Engineer: The target is an Hpt domain-containing protein from Pinisolibacter, and the binder is a nanobody.

Target sequence: MNMIGVERTSGNGSDATTGFAAVGREPAPIDLIHLARQTFGSSDLERDVLTLFVQQGAGLARRIAEAANATERGEIAHRLKGSAFAVGAVRVGRLAQALESATATVEIRGLTTDLAQAVDEVERFVASLLAPAA

Starting nanobody: DVQLVESGGGLVQPGGSLRLSCAASESYLGPYYMAWYRQGPGEQRELVAVIDPDDGTQYADSVKGRFTISRDNAKNMVYLLMSNLRPEDTAVYYCNRMFHGPWGQGTQVTVSS

Predicted complex (target, then binder):
């Protein structure tokens, strides 16, 4: 009957968490499994890397938004992209990657707005994750 | 520090299921990021599942779809439901608050025919 199926389902933003729709939420700001693998399970190193990223990330995002030209924006975005993927901040990394090559003014403004939001989400997540015992 | 006791491990055949439990004797677990780790023979400890204070979860690719981390704050318990177990899941399993040791004794899971 209807053979099409697959291609007309949105390939983007798929909630592939279909097993338990109730547990399917937006990905966490940091992929903690990735981070643990990258640091070989060293909690001290994980904490250090997260802390460093949080300390630098908002500044880099602002410098991207304020860049004088595409070359400067691309260089800063490239640096943020590398740091973000290394710690598992996948959404920040993807946004930085898009900004690395973006040329249209409207696109750039949208991406930098989303990037600032994504960095803020990471900062809040890490603060909650590393909070001392109450 | 939080002192945690893991239980529920055992010997099970491939395809079987187990539910691991994690209890704290001196501290309420609700506010914390809680995690299950495992360590196979001669291997480094591996993070397999995380649950955040708002019940968001993350899983290692090797266990995604087969393992479910959950918590019951009324009982102050964290669980790992393991389904469709495989020989490579054989390990000592540890429960811990992320980044805030120390480690308990763990509970042994052995998947063998």

Where is the site?

Analyst: It spans the target's helical residues around Leu32, Leu50 and Leu129, plus neighbouring loops and the C-terminal tail. Structures and outcomes here are computed, so treat them as plausible estimates rather than measurements. Numbering runs sequentially along each chain, not by an antibody scheme.

Engineer: Binder Asp55 in CDR2 hydrogen-bonds through its backbone to target Arg25, and Met98 in CDR3 grazes target Leu32 and Leu129. Would I regret ordering Asp55Tyr with Met98Asp?

Analyst: Probably; predicted binding gets far worse, with no reliable placement. A charge beside two leucines could be costly, though either replacement may be responsible.

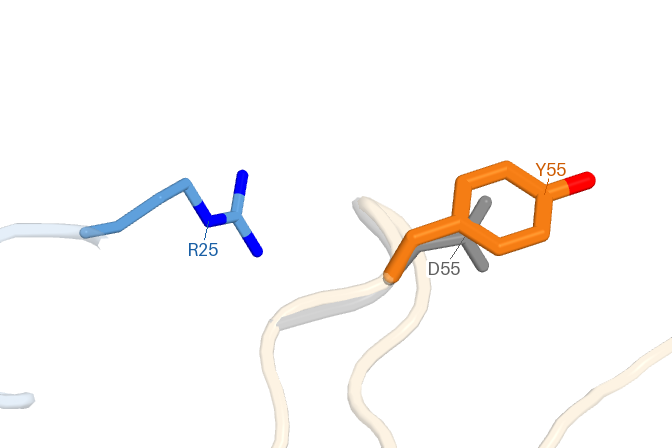
Asp55Tyr overlaid on the earlier pose near target Arg25, with the old side chain gray, the new orange and target residues blue. In every panel, a dashed line is a polar contact in that particular model; only those that persist from model to model count as bonds in the text.

Engineer: Binder Tyr32 in CDR1 rests on target Ala133, and Val50 in CDR2 on target Leu32. Would Tyr32Ala with Val50Leu be an upgrade?

Analyst: No, a predicted downgrade. The docking becomes uncertain, so contacts can't say which replacement hurts.

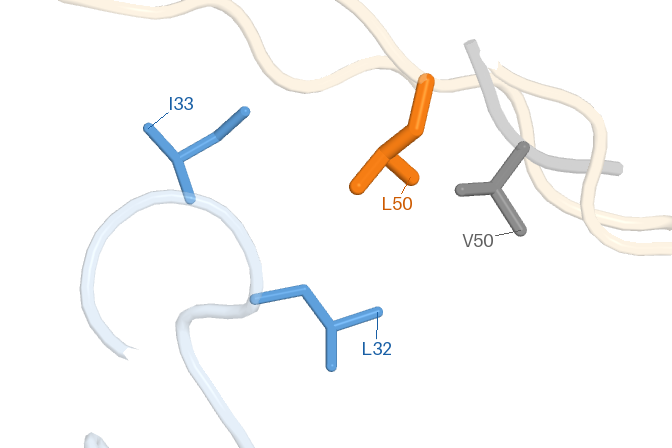
Val50Leu beside target Leu32 and Ile33.

Engineer: Binder Tyr33 in CDR1 lies against target Phe125, Ser128 and Leu129. Phe99 in CDR3 meets target Ser43, Glu46, Leu50, Leu129 and Leu130, its backbone bonding to Arg47. Does Tyr33Phe with Phe99Asn give the target a stronger partner?

Analyst: No, a roughly equivalent one in the prediction, so the starting design stays. The nanobody sits differently, with Phe33 against target Val49, Leu52, Phe53, Ser83, Ala86 and Val87, and Asn99 making only glancing contact. The tie therefore says little about the original site.

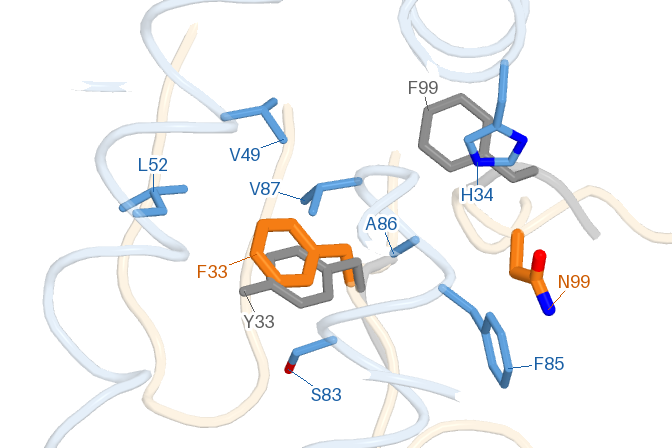
Tyr33Phe and Phe99Asn near target Val49, Leu52, Phe85 and Ala86, with the old binder overlaid on the new pose.

Engineer: Would I regret Val50Gly, removing the binder side chain that touches target Leu32?

Analyst: Probably; modelled binding gets worse. Glycine keeps no stable contact, and binder Phe99 picks up target Leu32 while losing Ser43 and Leu130. Valine probably fills space that helps seat the interface.

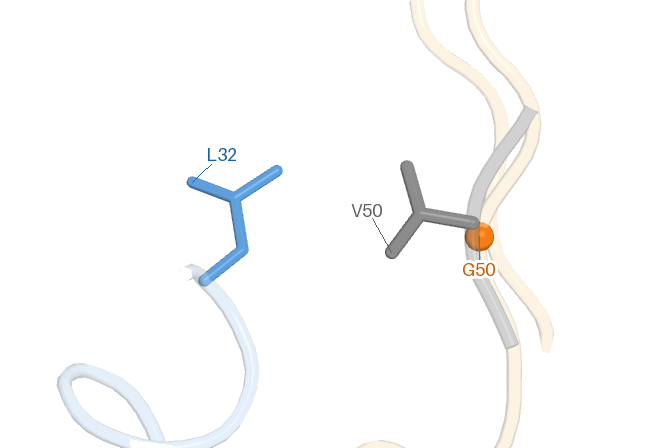
Val50Gly beside target Leu32.

Engineer: Suppose someone swaps in Tyr32Asp and Gly56Tyr, where the tyrosine touches target Ala133 and the CDR2 glycine brushes target Arg25. An upgrade?

Analyst: No, a computed downgrade, without a dependable pose. The loop may need glycine's flexibility, or the new charge may fit poorly; this pair can't distinguish them.

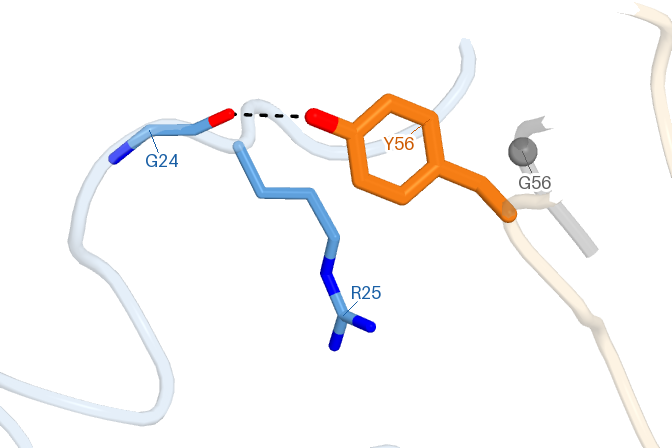
Gly56Tyr near target Gly24 and Arg25.

Engineer: Does Tyr32Val with His100Asp make a stronger partner? Besides that tyrosine on target Ala133, it replaces a CDR3 histidine lightly touching target Arg47 and Ala131.

Analyst: No, a weaker one is predicted. The nanobody shifts, and neither new residue holds a contact. Evidently an acid placed near target Arg47 doesn't guarantee a salt bridge.

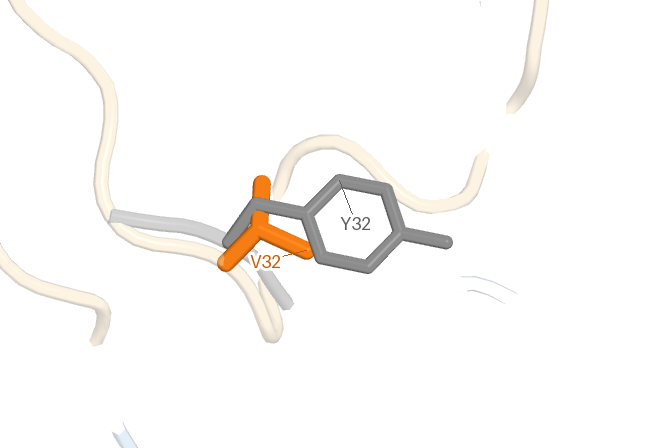
Tyr32Val, with the old binder overlaid on the new pose.

Engineer: Binder Arg97 in CDR3 hydrogen-bonds to the backbone of target Ala131, while binder Asp55 bonds to target Arg25. Would I regret Asp55Val with Arg97Val?

Analyst: Probably; predicted binding falls sharply, and no convincing pose emerges. Valine's side chain can't hydrogen-bond to the target's tail, which may matter, though the CDR2 replacement could contribute too.

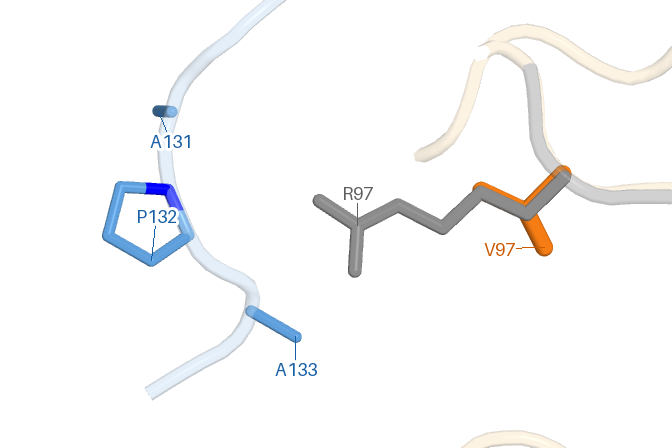
Arg97Val near target Ala131, Pro132 and Ala133.

Engineer: The backbone of binder Asp54 in CDR2 also bonds to target Arg25. Would Asp54Trp be an upgrade?

Analyst: No, a modelled downgrade. Tryptophan only skims target Arg25 and Ser128, the hydrogen bond disappears, and binder Tyr32 leaves target Ala133. The large ring seems to find no pocket.

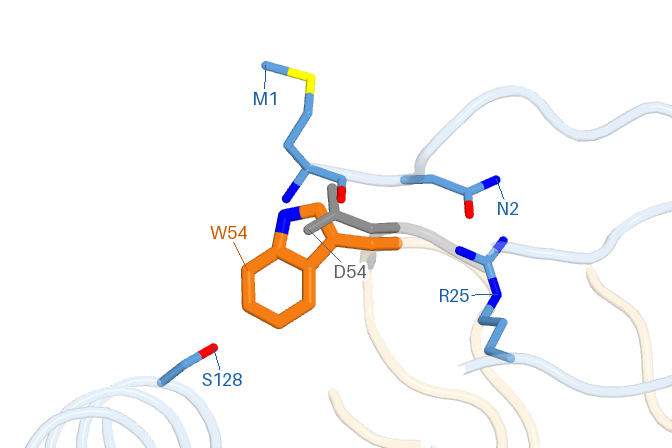
Asp54Trp with target Met1, Asn2, Arg25 and Ser128.

Engineer: Binder Asp52 in CDR2 has no lasting contact, whereas Arg97 holds target Ala131. Could Asp52Tyr with Arg97His give a stronger partner?

Analyst: No, a far weaker one is expected, with its placement unresolved. Histidine may be too short to reach the tail, or tyrosine may crowd the interface.

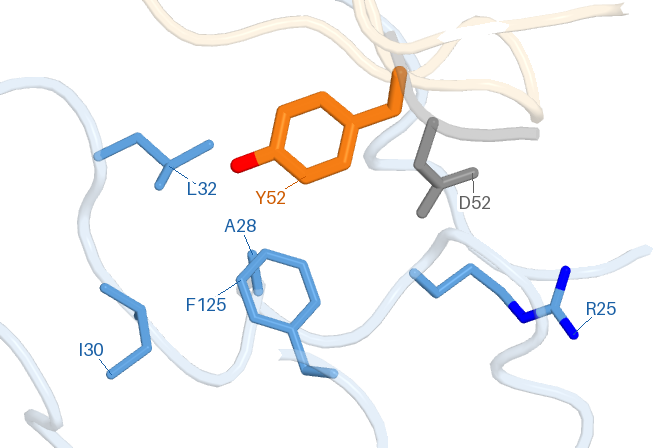
Asp52Tyr near target Arg25, Ile30, Leu32 and Phe125.

Engineer: Would I regret Tyr32Lys with Thr57Ser? The tyrosine leans on target Ala133, and the CDR2 threonine has no consistent contact.

Analyst: Probably; computed binding gets worse. Lys32 grazes target Pro132 and Ala133, Ser57 brushes target Glu7, and binder Arg97 gains contact with target Ala133. These touches apparently don't compensate for what is removed.

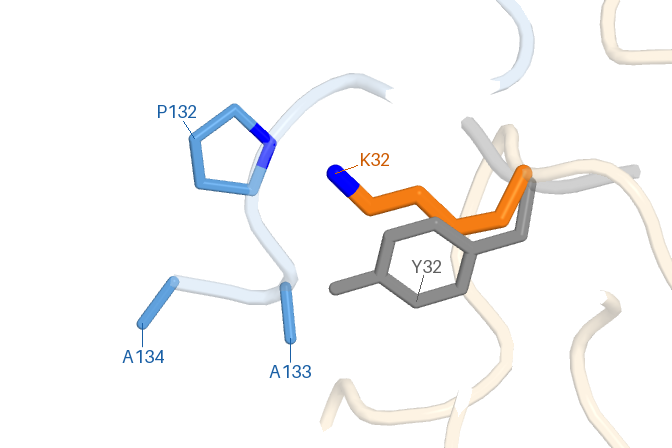
Tyr32Lys beside target Pro132, Ala133 and Ala134.

Engineer: Suppose Tyr33Phe goes in alone, where the binder's ring meets target Phe125, Ser128 and Leu129. An upgrade?

Analyst: Yes, a predicted upgrade, and it becomes the best design so far. Phenylalanine keeps those contacts and adds target Leu32. Dropping the hydroxyl probably lets the ring settle into this largely hydrophobic patch without burying a polar group.

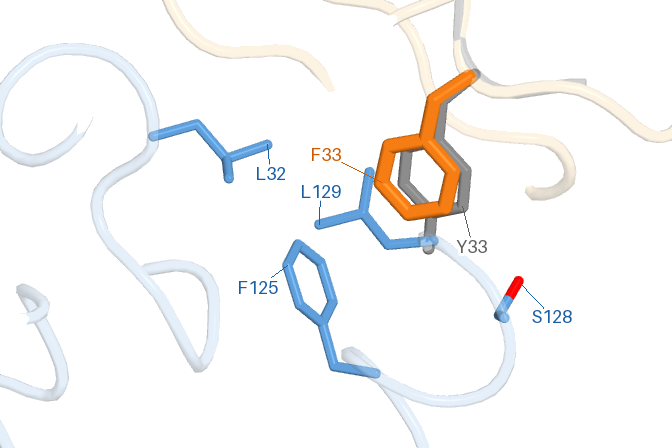
Tyr33Phe among target Leu32, Phe125, Ser128 and Leu129.

Engineer: From that design, does Phe33Trp with Phe99Asn make a stronger partner? The first ring occupies that patch, and the second lies by target Leu50, Leu129 and Leu130.

Analyst: No, a much weaker one in the prediction, lacking a trustworthy pose. The earlier Asn99 variant, which did dock, differs only in having Phe33, suggesting that tryptophan is too bulky there.

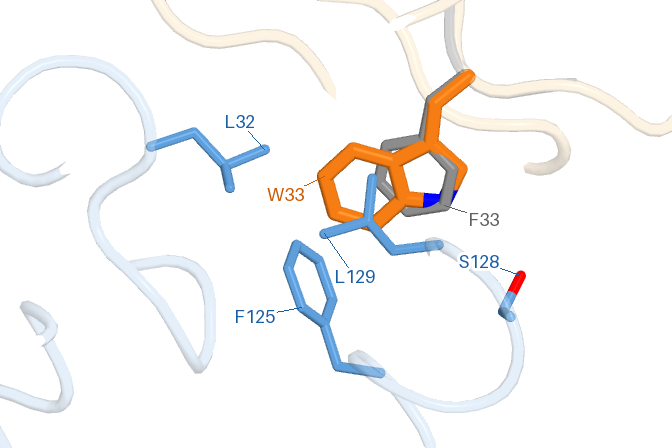
Phe33Trp overlaid on the earlier pose, among target Leu32, Phe125, Ser128 and Leu129.

Engineer: Keeping binder Phe33, would I regret Phe99Val, replacing the ring beside target Leu50, Leu129 and Leu130?

Analyst: Probably; predicted binding gets worse. The nanobody adopts another pose, with Val99 against target Phe85. Short, branched valine probably can't reach across the original leucine cluster.

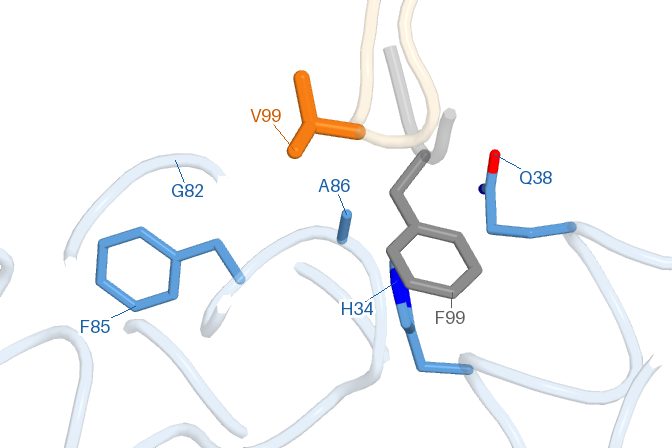
Phe99Val near target His34, Gln38 and Phe85, with the old binder overlaid on the new pose.

Engineer: Suppose someone swaps in Tyr32Pro and Phe99Met, replacing the binder's rings at the target's tail and that leucine cluster. An upgrade?

Analyst: Yes, a modelled upgrade, and both join Phe33 in the best design so far. Pro32 has no steady contact. Met99 lies against target Glu46, Arg47, Leu50, Leu129 and Leu130, keeping the backbone bond to Arg47. Binder His100 gains a hydrogen bond to target Ala131's backbone, while binder Gln58 loses target Ala28. Flexible methionine may fit the cluster, and proline may stiffen CDR1, but neither can be credited alone.

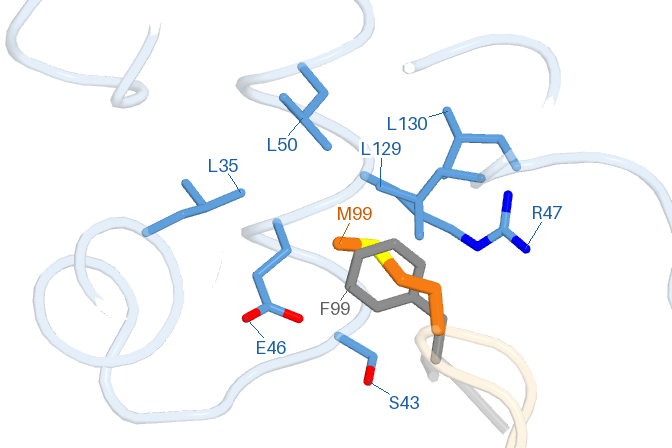
Phe99Met among target Glu46, Arg47, Leu50, Leu129 and Leu130.

Engineer: Binder Gln58 in CDR2 touches target Leu32 and hydrogen-bonds to the backbone of target Ile30 and Leu32. Does Gln58Lys give a stronger partner?

Analyst: No, a weaker one is predicted. The nanobody docks differently, with Lys58 against target Asp48 and Leu52. Glutamine's amide both donates and accepts hydrogen bonds, whereas lysine only donates, so it probably can't reproduce that pairing.

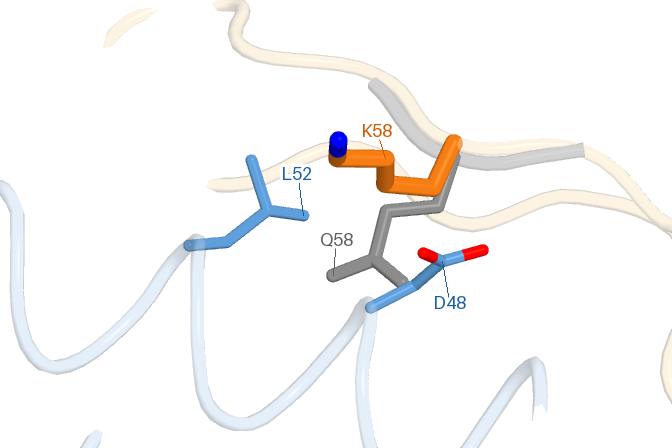
Gln58Lys near target Asp48 and Leu52, with the old binder overlaid on the new pose.

Engineer: Binder Arg97 now bonds to the backbone of target Ala131, Pro132 and Ala133. His100 bonds to target Arg47 and Ala131 and touches Leu130 and Ala133. Would I regret Arg97His with His100Thr?

Analyst: Probably; computed binding gets far worse, with no credible placement. The shorter side chains likely dismantle the hydrogen bonds along the tail, though their separate effects are unknown.

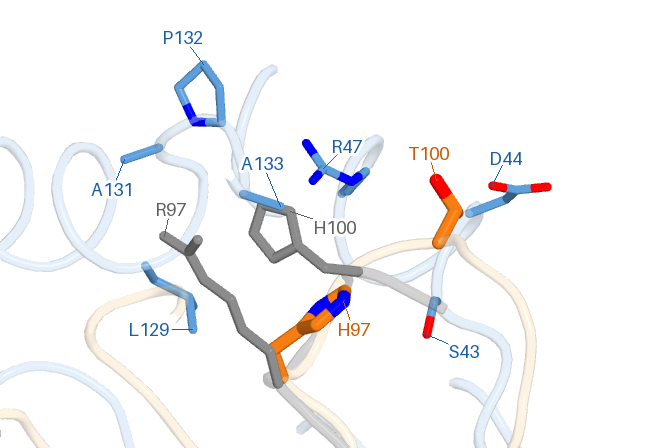
Arg97His and His100Thr overlaid on the earlier pose, near target Arg47, Ala131, Pro132 and Ala133.

Engineer: Which design is best overall?

Analyst: The one carrying Tyr32Pro, Tyr33Phe and Phe99Met. It is predicted to bind far better than the start, with a confidently modelled interface.

Final sequence: DVQLVESGGGLVQPGGSLRLSCAASESYLGPPFMAWYRQGPGEQRELVAVIDPDDGTQYADSVKGRFTISRDNAKNMVYLLMSNLRPEDTAVYYCNRMMHGPWGQGTQVTVSS

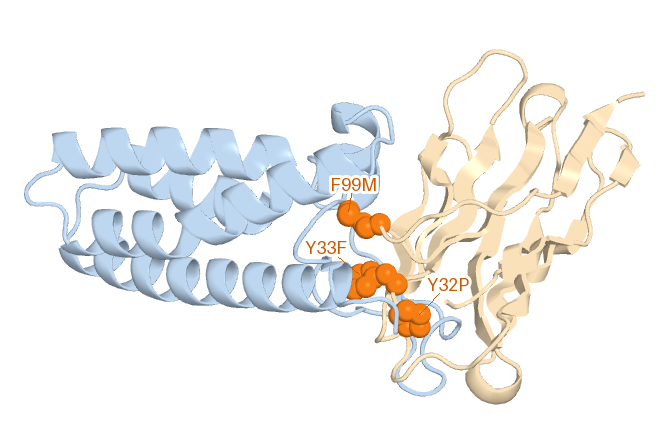
The final complex, with the target pale blue, the binder pale orange and the changed side chains as orange spheres.

Engineer: What does this target want from a binder?

Analyst: The predictions favor a hydrophobic centre edged by hydrogen bonds to the target's backbone. Binder position 33 suits phenylalanine against target Leu32, Phe125 and Leu129. Position 99 suits a long nonpolar side chain reaching target Leu50, Leu129 and Leu130, with methionine doing best alongside binder Pro32. The binder's framework Leu47 and CDR3 Met98 add packing around target Leu32. At the edges, the predictions favor Gln58's amide against target Ile30 and Leu32, with Arg97 and His100 bonding to the tail.

They disfavor tryptophan at binder positions 33 or 54, glycine at 50, lysine at 58 and short side chains at 99. Every variant replacing binder Arg97 or Asp55 also fares far worse, although each carries a second replacement.